# Substitutions in a nanobody against RcsF

The target is the Rcs stress response system protein RcsF from Shewanella.

Target sequence: MKVAFPVVSLSLLLLSGCSNYTFHSNLDKDEINNYFKPSQVTLYENRMPDAPYTALGMIEGTDCQIDENASPASVANARTDARRKAADKNANGIIMQKCAAIPEPAEGCFTRTLCIGQAIKVSGQ

Starting nanobody, numbered sequentially like the target: QVQLQESGGGLVQPGGSLRLSCAASGDTDSIISMGWYRQAPGHQRELVAVKIGEIASKYTESVKGRFTISRDNARKMVYLQMNSLKPEDTAVYYCNAETFFSTYRSRETYNYWGQGTQVTVSS

Here is the predicted structure of the unmutated complex.
């Protein structure tokens, strides 16, 4: 038995195990879906889904500039918030109706943005 | 299909207050905005106030600071608190709901209207 092999071979066995260790590095599909739930929500702003879908209700993503000296609220942040809220409903898409900026101070915000749309579950995705 | 029912209109003296209510029924989960329009005799129907989603309110200039729109999404209600009423606020007030529907192939927006409630401001 070749003793000069054990440290390098142990590292290779732990990391690769030839083909075996690569299987341990694969994330479970459900774990990947949970980590990327908001990013898996497709925004349909200029197009419709390619497949049938179930409506899951209206959602509203928002952004609020709380601090007078912070960056203004952005539509990009409102879109991200909409994806998060849709993901919480187990949606995989949003048919976006409108986004808007509200430059007037109100309700503890110096500026606000919103995006409103329909959360959906597109079949086979 | 959405059905809207207004209430709370009436006769009031200048400087008085009224609170209009509108109840939505039917396909209420499709509603994206609710609001109030008014029509005086000989005039076109005009926007008074609208609540878009939960956080956005818009008012016609003549009512800013006097009227407040609010929405109770749990009860599918919209309210118009009208303070410091003036004779020029006299009109039939209509509740409106804008709905958003989508089909596999298209997007559709529909507007629904109540039958109106009379507001009269006179001494």
């Amino acid at each position: 038995m070749k003793v000069a092999f054990p440290v390098v071979s142990l590292s290779l066995l732990l990391l690769s195990g030839c083909s075996n260790y690569t299987f341990h590095s694969n994330l479970d599909k459900d774990e990947i879906n949970n980590y990327f739930k908001p990013s898996q929500v497709t925004l349909y702003e200029n197009r419709m889904p390619d497949a049938p879908y179930t409506a899951l209700g209206m959602i509203e993503g928002t952004d609020c500039q709380i601090d007078e000296n912070a960056s203004p609220a952005s539509v990009a942040n409102a879109r991200t918030d909409a994806r998060r809220k849709a993901a919480d409903k187990n949606a995989n898409g949003i048919i976006m109706q409108k986004c808007a900026a509200i430059p007037e101070p109100a309700e503890g915000c110096f500026t606000r943005t919103l995006c409103i749309g329909q959360a959906i579950k597109v079949s086979g995705q | 299909q959405v059905q809207l029912q207004e209430s709370g209109g009436g006769l009031v003296q200048p400087g008085g207050s009224l609170r209009l209510s509108c109840a939505a029924s039917g396909d209420t989960d499709s509603i994206i905005s609710m609001g109030w329009y008014r029509q005086a005799p000989g005039h076109q129907r005009e926007l008074v106030a609208v609540k878009i989603g939960e956080i956005a309110s818009k008012y016609t200039e003549s009512v800013k600071g006097r009227f407040t729109i609010s929405r109770d999404n749990a009860r599918k209600m919209v309210y118009l608190q009208m303070n410091s009423l003036k004779p020029e606020d006299t009109a039939v007030y209509y509740c409106n709901a804008e709905t958003f529907f989508s089909t596999y192939r298209s997007r559709e927006t529909y507007n629904y209207w109540g039958q109106g409630t009379q507001v009269t401001v006179s001494s």

All structures and effects on binding are computed rather than measured.

## E54S

Compared with the starting design, the E54S mutant shows a predicted gain in affinity. Glu54, in CDR2, makes a backbone hydrogen bond to target Glu60 but brings two negative charges together. Serine keeps that bond and adds another to Glu60, probably turning repulsion into attraction. This mutant becomes the working design.

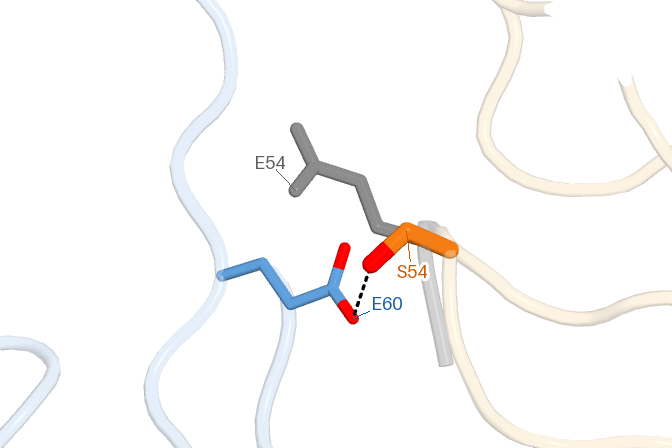
E54S beside target Glu60, with the old side chain gray, the new one orange and target residues blue. Throughout, dashed lines are the polar contacts of just the one model drawn; the text goes by what most predictions agree on, which may be fewer bonds.

## S102W

The S102W mutant shows far poorer predicted binding and is set aside. Ser102, in CDR3, hydrogen-bonds to target Tyr53 and Gln118. With tryptophan, the binder cannot be placed reliably, perhaps because the large ring does not fit here.

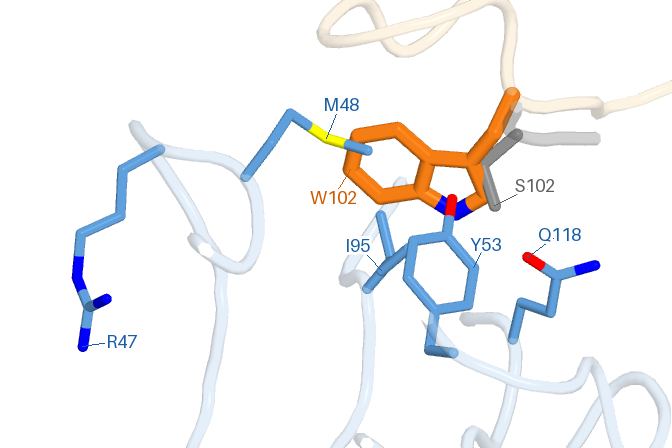
S102W laid onto the earlier pose, near target Tyr53, Ile95 and Gln118.

## I32R, G53S and Y104F

Our model suggests that I32R, G53S and Y104F together greatly hinder recognition. In the working design, CDR1 Ile32 packs against target Gln97 and Ile116, CDR2 Gly53 grazes Glu60 and Ile116, and CDR3 Tyr104 hydrogen-bonds to the target's Asp50 backbone. The mutant has no dependable pose and is dropped. A charge beside Ile116 or the missing tyrosine hydroxyl could contribute, but neither is tested alone.

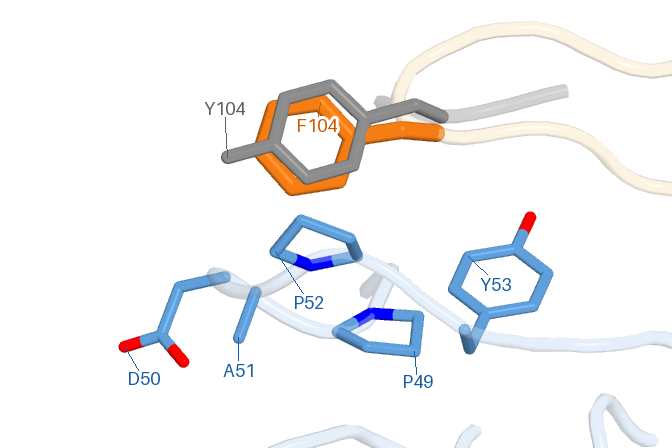
Y104F beside target Asp50, Ala51 and Pro52.

## S102P

Carrying S102P, the nanobody is predicted to bind more strongly than the working design. Proline lacks serine's hydrogen-bonding hydroxyl, but its backbone bonds to target Tyr53 and its ring rests against Ile95 and Gln118. Unlike tryptophan it is compact, and it may steady CDR3. S102P is carried forward.

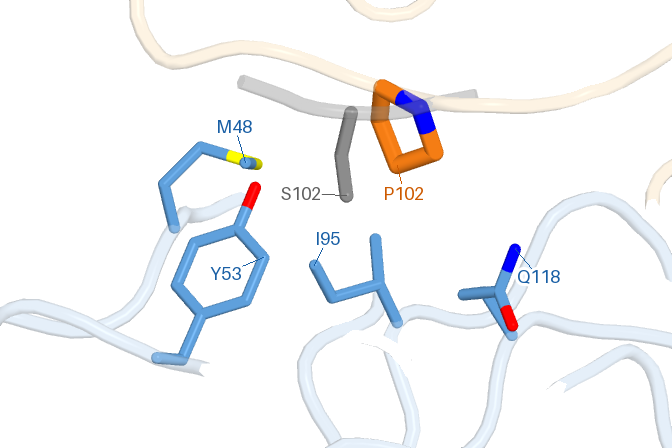
S102P among target Tyr53, Ile95 and Gln118.

## D29Y, I32F and G53I

D29Y, I32F and G53I together appear detrimental to modelled binding. Tyr29 in CDR1 gains contacts with target Ala55 and the Met58 backbone, Phe32 keeps isoleucine's partners, and Ile53 spreads across target Met58, Ile59, Glu60 and Ile116. However, binder Ile55 loses target Ile102, and binder Arg107 loses Met48. The extra bulk may disturb existing packing, and the working design stays.

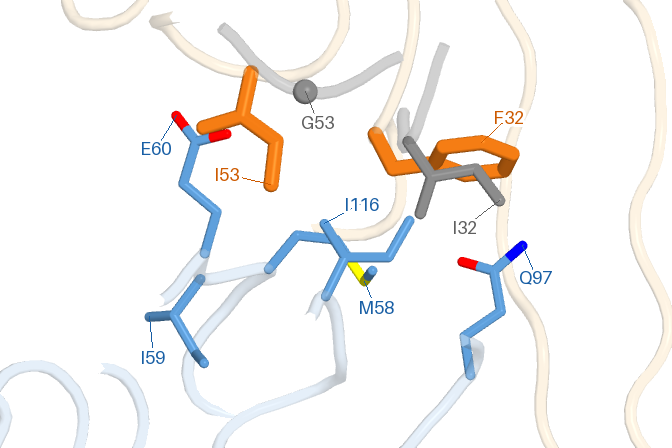
I32F and G53I near target Met58, Glu60, Gln97 and Ile116.

## F101S

For F101S, the prediction is essentially unchanged binding. Phe101 in CDR3 lies against target Ala55, whereas serine makes no lasting contact. That packing seems to contribute little. The working design retains phenylalanine.

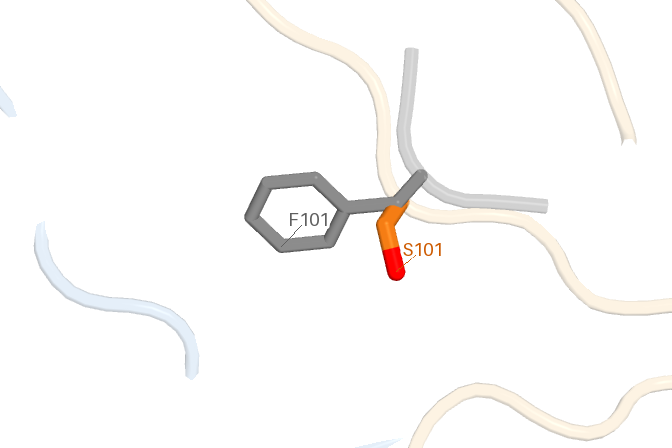
F101S, with the old binder laid onto the new pose and no target residue close enough to draw.

## I31S, F100W and F101Y

Relative to the working design, the mutant carrying I31S, F100W and F101Y shows a predicted loss of affinity. Phe100 in CDR3 packs against target Ile95, Gln97 and Gln118. Tryptophan also reaches Met58 and Gly117, but lacks the backbone hydrogen bond to Gln118. Ser31 and Tyr101 make no persistent contacts, while binder Ile32, Ile55 and Pro102 each lose a packing partner. The larger ring may displace its neighbours, though its effect is not isolated. None is kept.

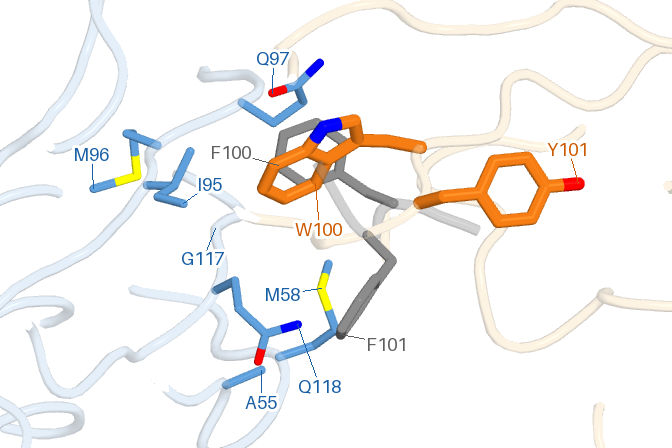
F100W and F101Y near target Ala55, Met58, Ile95, Gln97 and Gln118.

## S30N, I52L and S106T

The S30N, I52L and S106T mutant shows better predicted binding. In CDR1, Ser30 only brushes target Met58, whereas Asn30 hydrogen-bonds to Gln118. In CDR2, Ile52 packs against target Leu114, and leucine, branching farther from the backbone, also reaches Lys98 and Ile116. Thr106 in CDR3 just touches target Met48. The new bond and broader packing are both plausible contributors. All three enter the working design.

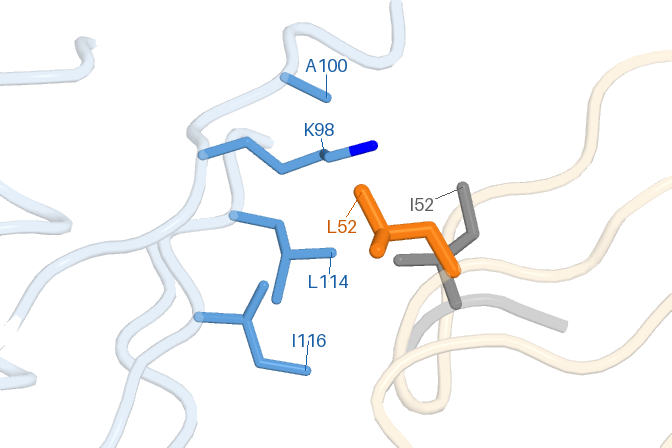
I52L beside target Lys98, Leu114 and Ile116.

## D29G, I32L and N111D

Our model suggests that D29G, I32L and N111D together enhance recognition. Leu32 packs against target Gln97 and Ile116 as isoleucine does, and neither Gly29 nor CDR3 Asp111 holds a contact. The binder shifts: Pro102 exchanges target Ile95 for Ala55, Arg107 gains Arg47, and Ile55 loses Thr62. These contacts do not clearly explain the gain. All three substitutions are carried forward.

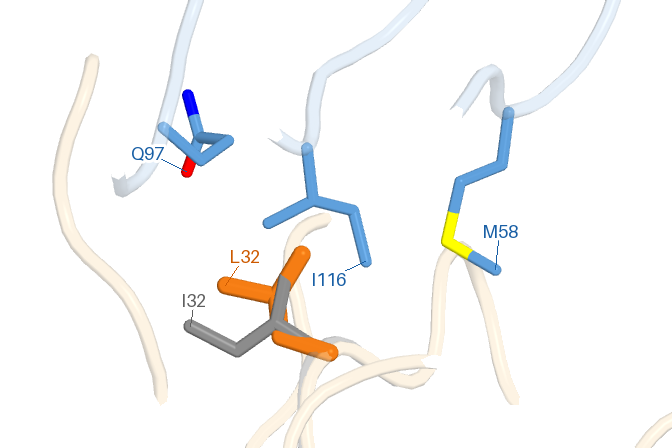
I32L near target Met58, Gln97 and Ile116, with the old binder laid onto the new pose.

## S54Y, P102V and T109Q

Carrying S54Y, P102V and T109Q, the nanobody is expected to bind far more weakly than the working design. The substitutions replace the serine bonded to target Glu60, the proline bonded to Tyr53, and a CDR3 threonine that skims Gln97. No credible complex emerges, so the cause is uncertain. Crowding at 54 and a looser CDR3 are both possible. The mutant is discarded.

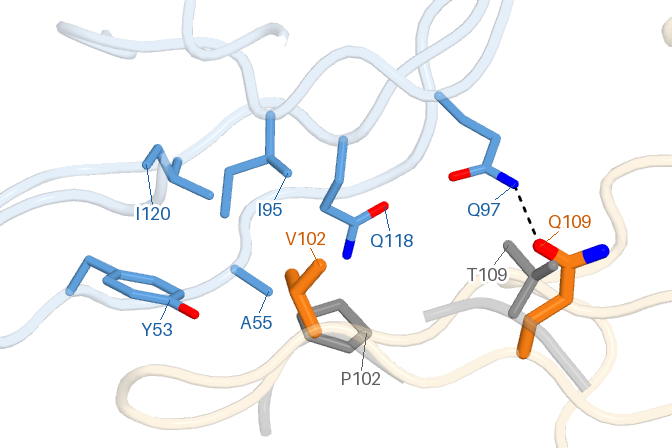
P102V and T109Q near target Tyr53, Ala55, Gln97 and Gln118.

## L52I, S54M and R107N

L52I, S54M and R107N together appear highly detrimental to predicted binding. Arg107 in CDR3 hydrogen-bonds to the backbone of target Tyr44, Glu45 and Met96 and lies along target residues 45 to 48. The shorter asparagine touches only Asn46. Ile52 gives up target Lys98 and Ile116, Met54 keeps only the backbone bond to Glu60, and the pose shifts. Losses at all three sites probably add up, and none of these substitutions is kept.

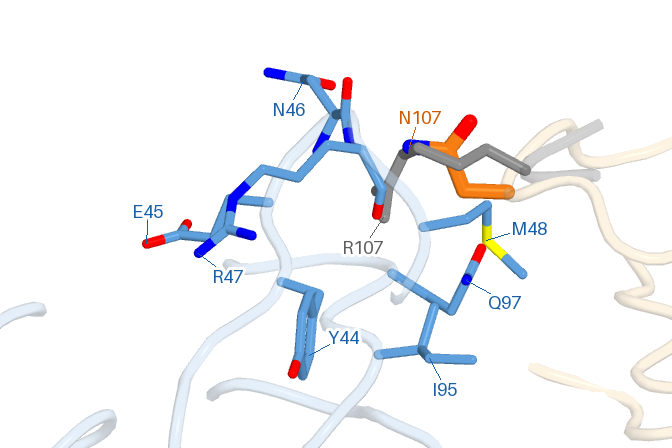
R107N beside target Tyr44, Glu45, Asn46, Arg47 and Met48.

## S54H

For S54H, the prediction is weaker binding than the working design. Histidine keeps both hydrogen bonds to target Glu60 and adds packing against it, so the contacts do not account for the loss. The site may simply prefer a small side chain. Ser54 stays.

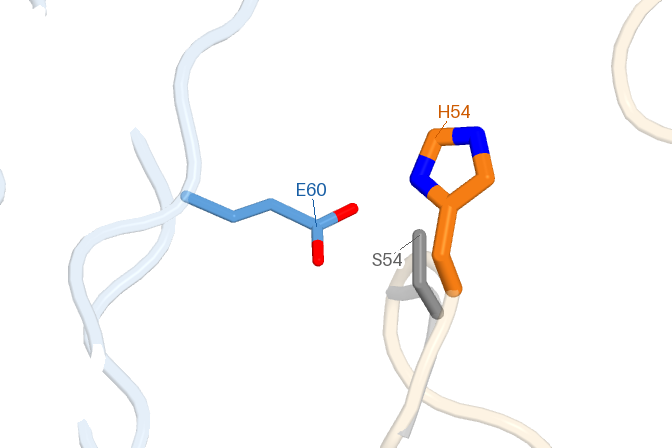
S54H beside target Glu60.

## L52Y, G53F and R105K

Compared with the working design, the mutant carrying L52Y, G53F and R105K shows a predicted drop in affinity. Tyr52 gains a hydrogen bond to target Lys98 but loses Leu114, while Phe53 packs against Met58, Glu60 and Ile116. In CDR3, Arg105 bonds to the target's Ala51 backbone and rests on Tyr53, and lysine does neither. The binder moves, and its Ile55 leaves target Ile102 and Leu114. The new contacts apparently fail to repay these losses, so the working design stands.

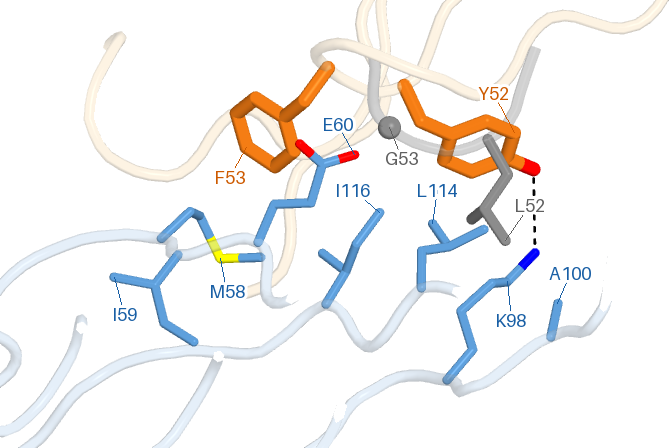
L52Y and G53F near target Met58, Glu60, Lys98, Leu114 and Ile116.

## L52Y, S54K and D111I

The L52Y, S54K and D111I mutant shows much poorer predicted binding. Of leucine's three target partners, Tyr52 keeps only Lys98. Despite its opposite charge, Lys54 forms no salt bridge with target Glu60 and loses serine's side-chain bond. Position 111 remains out of contact. The pose shifts and binder Ile55 again leaves target Ile102 and Leu114, suggesting that larger residues unseat CDR2. The mutant is set aside.

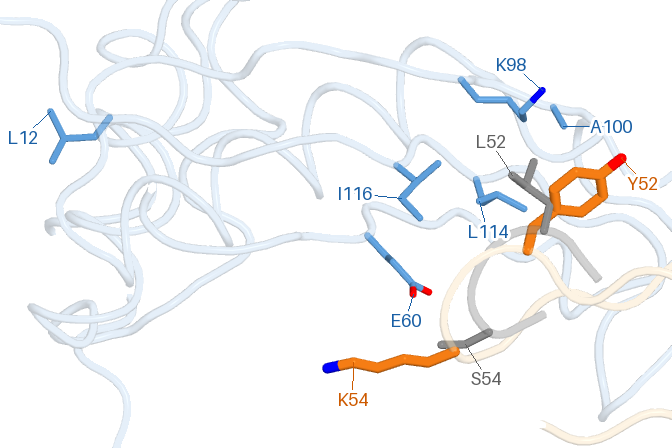
L52Y and S54K near target Glu60, Lys98, Leu114 and Ile116.

## A56V, K58L and D111T

Our model suggests that A56V, K58L and D111T together hinder recognition. In CDR2, Val56 adds target Leu114 to alanine's contact with Ile102, and Leu58 reaches Ile102 where lysine has no steady partner. Thr111 stays clear of the target. In the shifted pose, binder Ile55 loses both Ile102 and Leu114, and Leu52 loses Lys98. The new side chains may compete with Ile55 for the same patch. They are not kept.

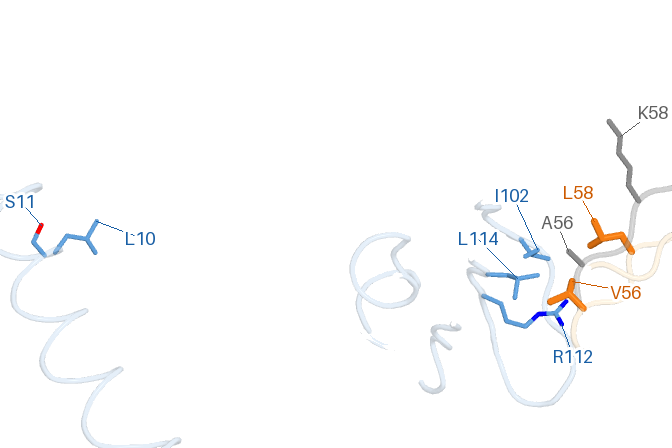
A56V and K58L near target Ile102, Arg112 and Leu114.

## What RcsF wants from a binder

The best design carries D29G, S30N, I32L, I52L, E54S, S102P, S106T and N111D, and is predicted to bind far better than the starting nanobody.

Final sequence: QVQLQESGGGLVQPGGSLRLSCAASGDTGNILSMGWYRQAPGHQRELVAVKLGSIASKYTESVKGRFTISRDNARKMVYLQMNSLKPEDTAVYYCNAETFFPTYRTRETYDYWGQGTQVTVSS

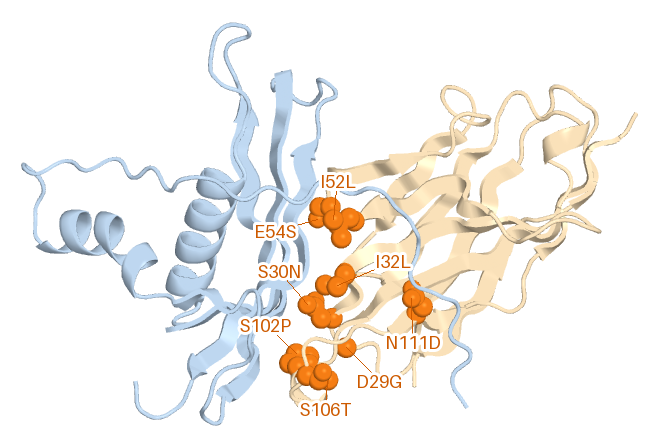
The final complex, with the target pale blue, the binder pale orange and side chains that differ from the start as orange spheres.

The predictions favor modest aliphatic side chains on the target's strands: binder Leu32 against Gln97 and Ile116, Leu52 against Lys98, Leu114 and Ile116, Ile55 against Ile102 and Leu114, and Ala56 against Ile102. Beside target Glu60, they favor a small, neutral hydrogen-bonding residue, Ser54.

In CDR3, the predictions favor compact Pro102 between target Tyr53 and Gln118. The modelled interface also rests on Phe100 against target Ile95, Gln97 and Gln118, and on Arg105 and Arg107, whose long side chains reach the target's backbone, although these three are changed only in combinations. Binder Glu98 forms a salt bridge with target Lys98, while Phe101 seems dispensable.

The clearest things to avoid are glutamate or histidine at binder position 54 and tryptophan at 102. Evidence from combined substitutions also argues against aromatics at 52, any side chain at 53, and bulk that costs Ile55 its packing. On this surface, extra contacts often come at the expense of existing ones.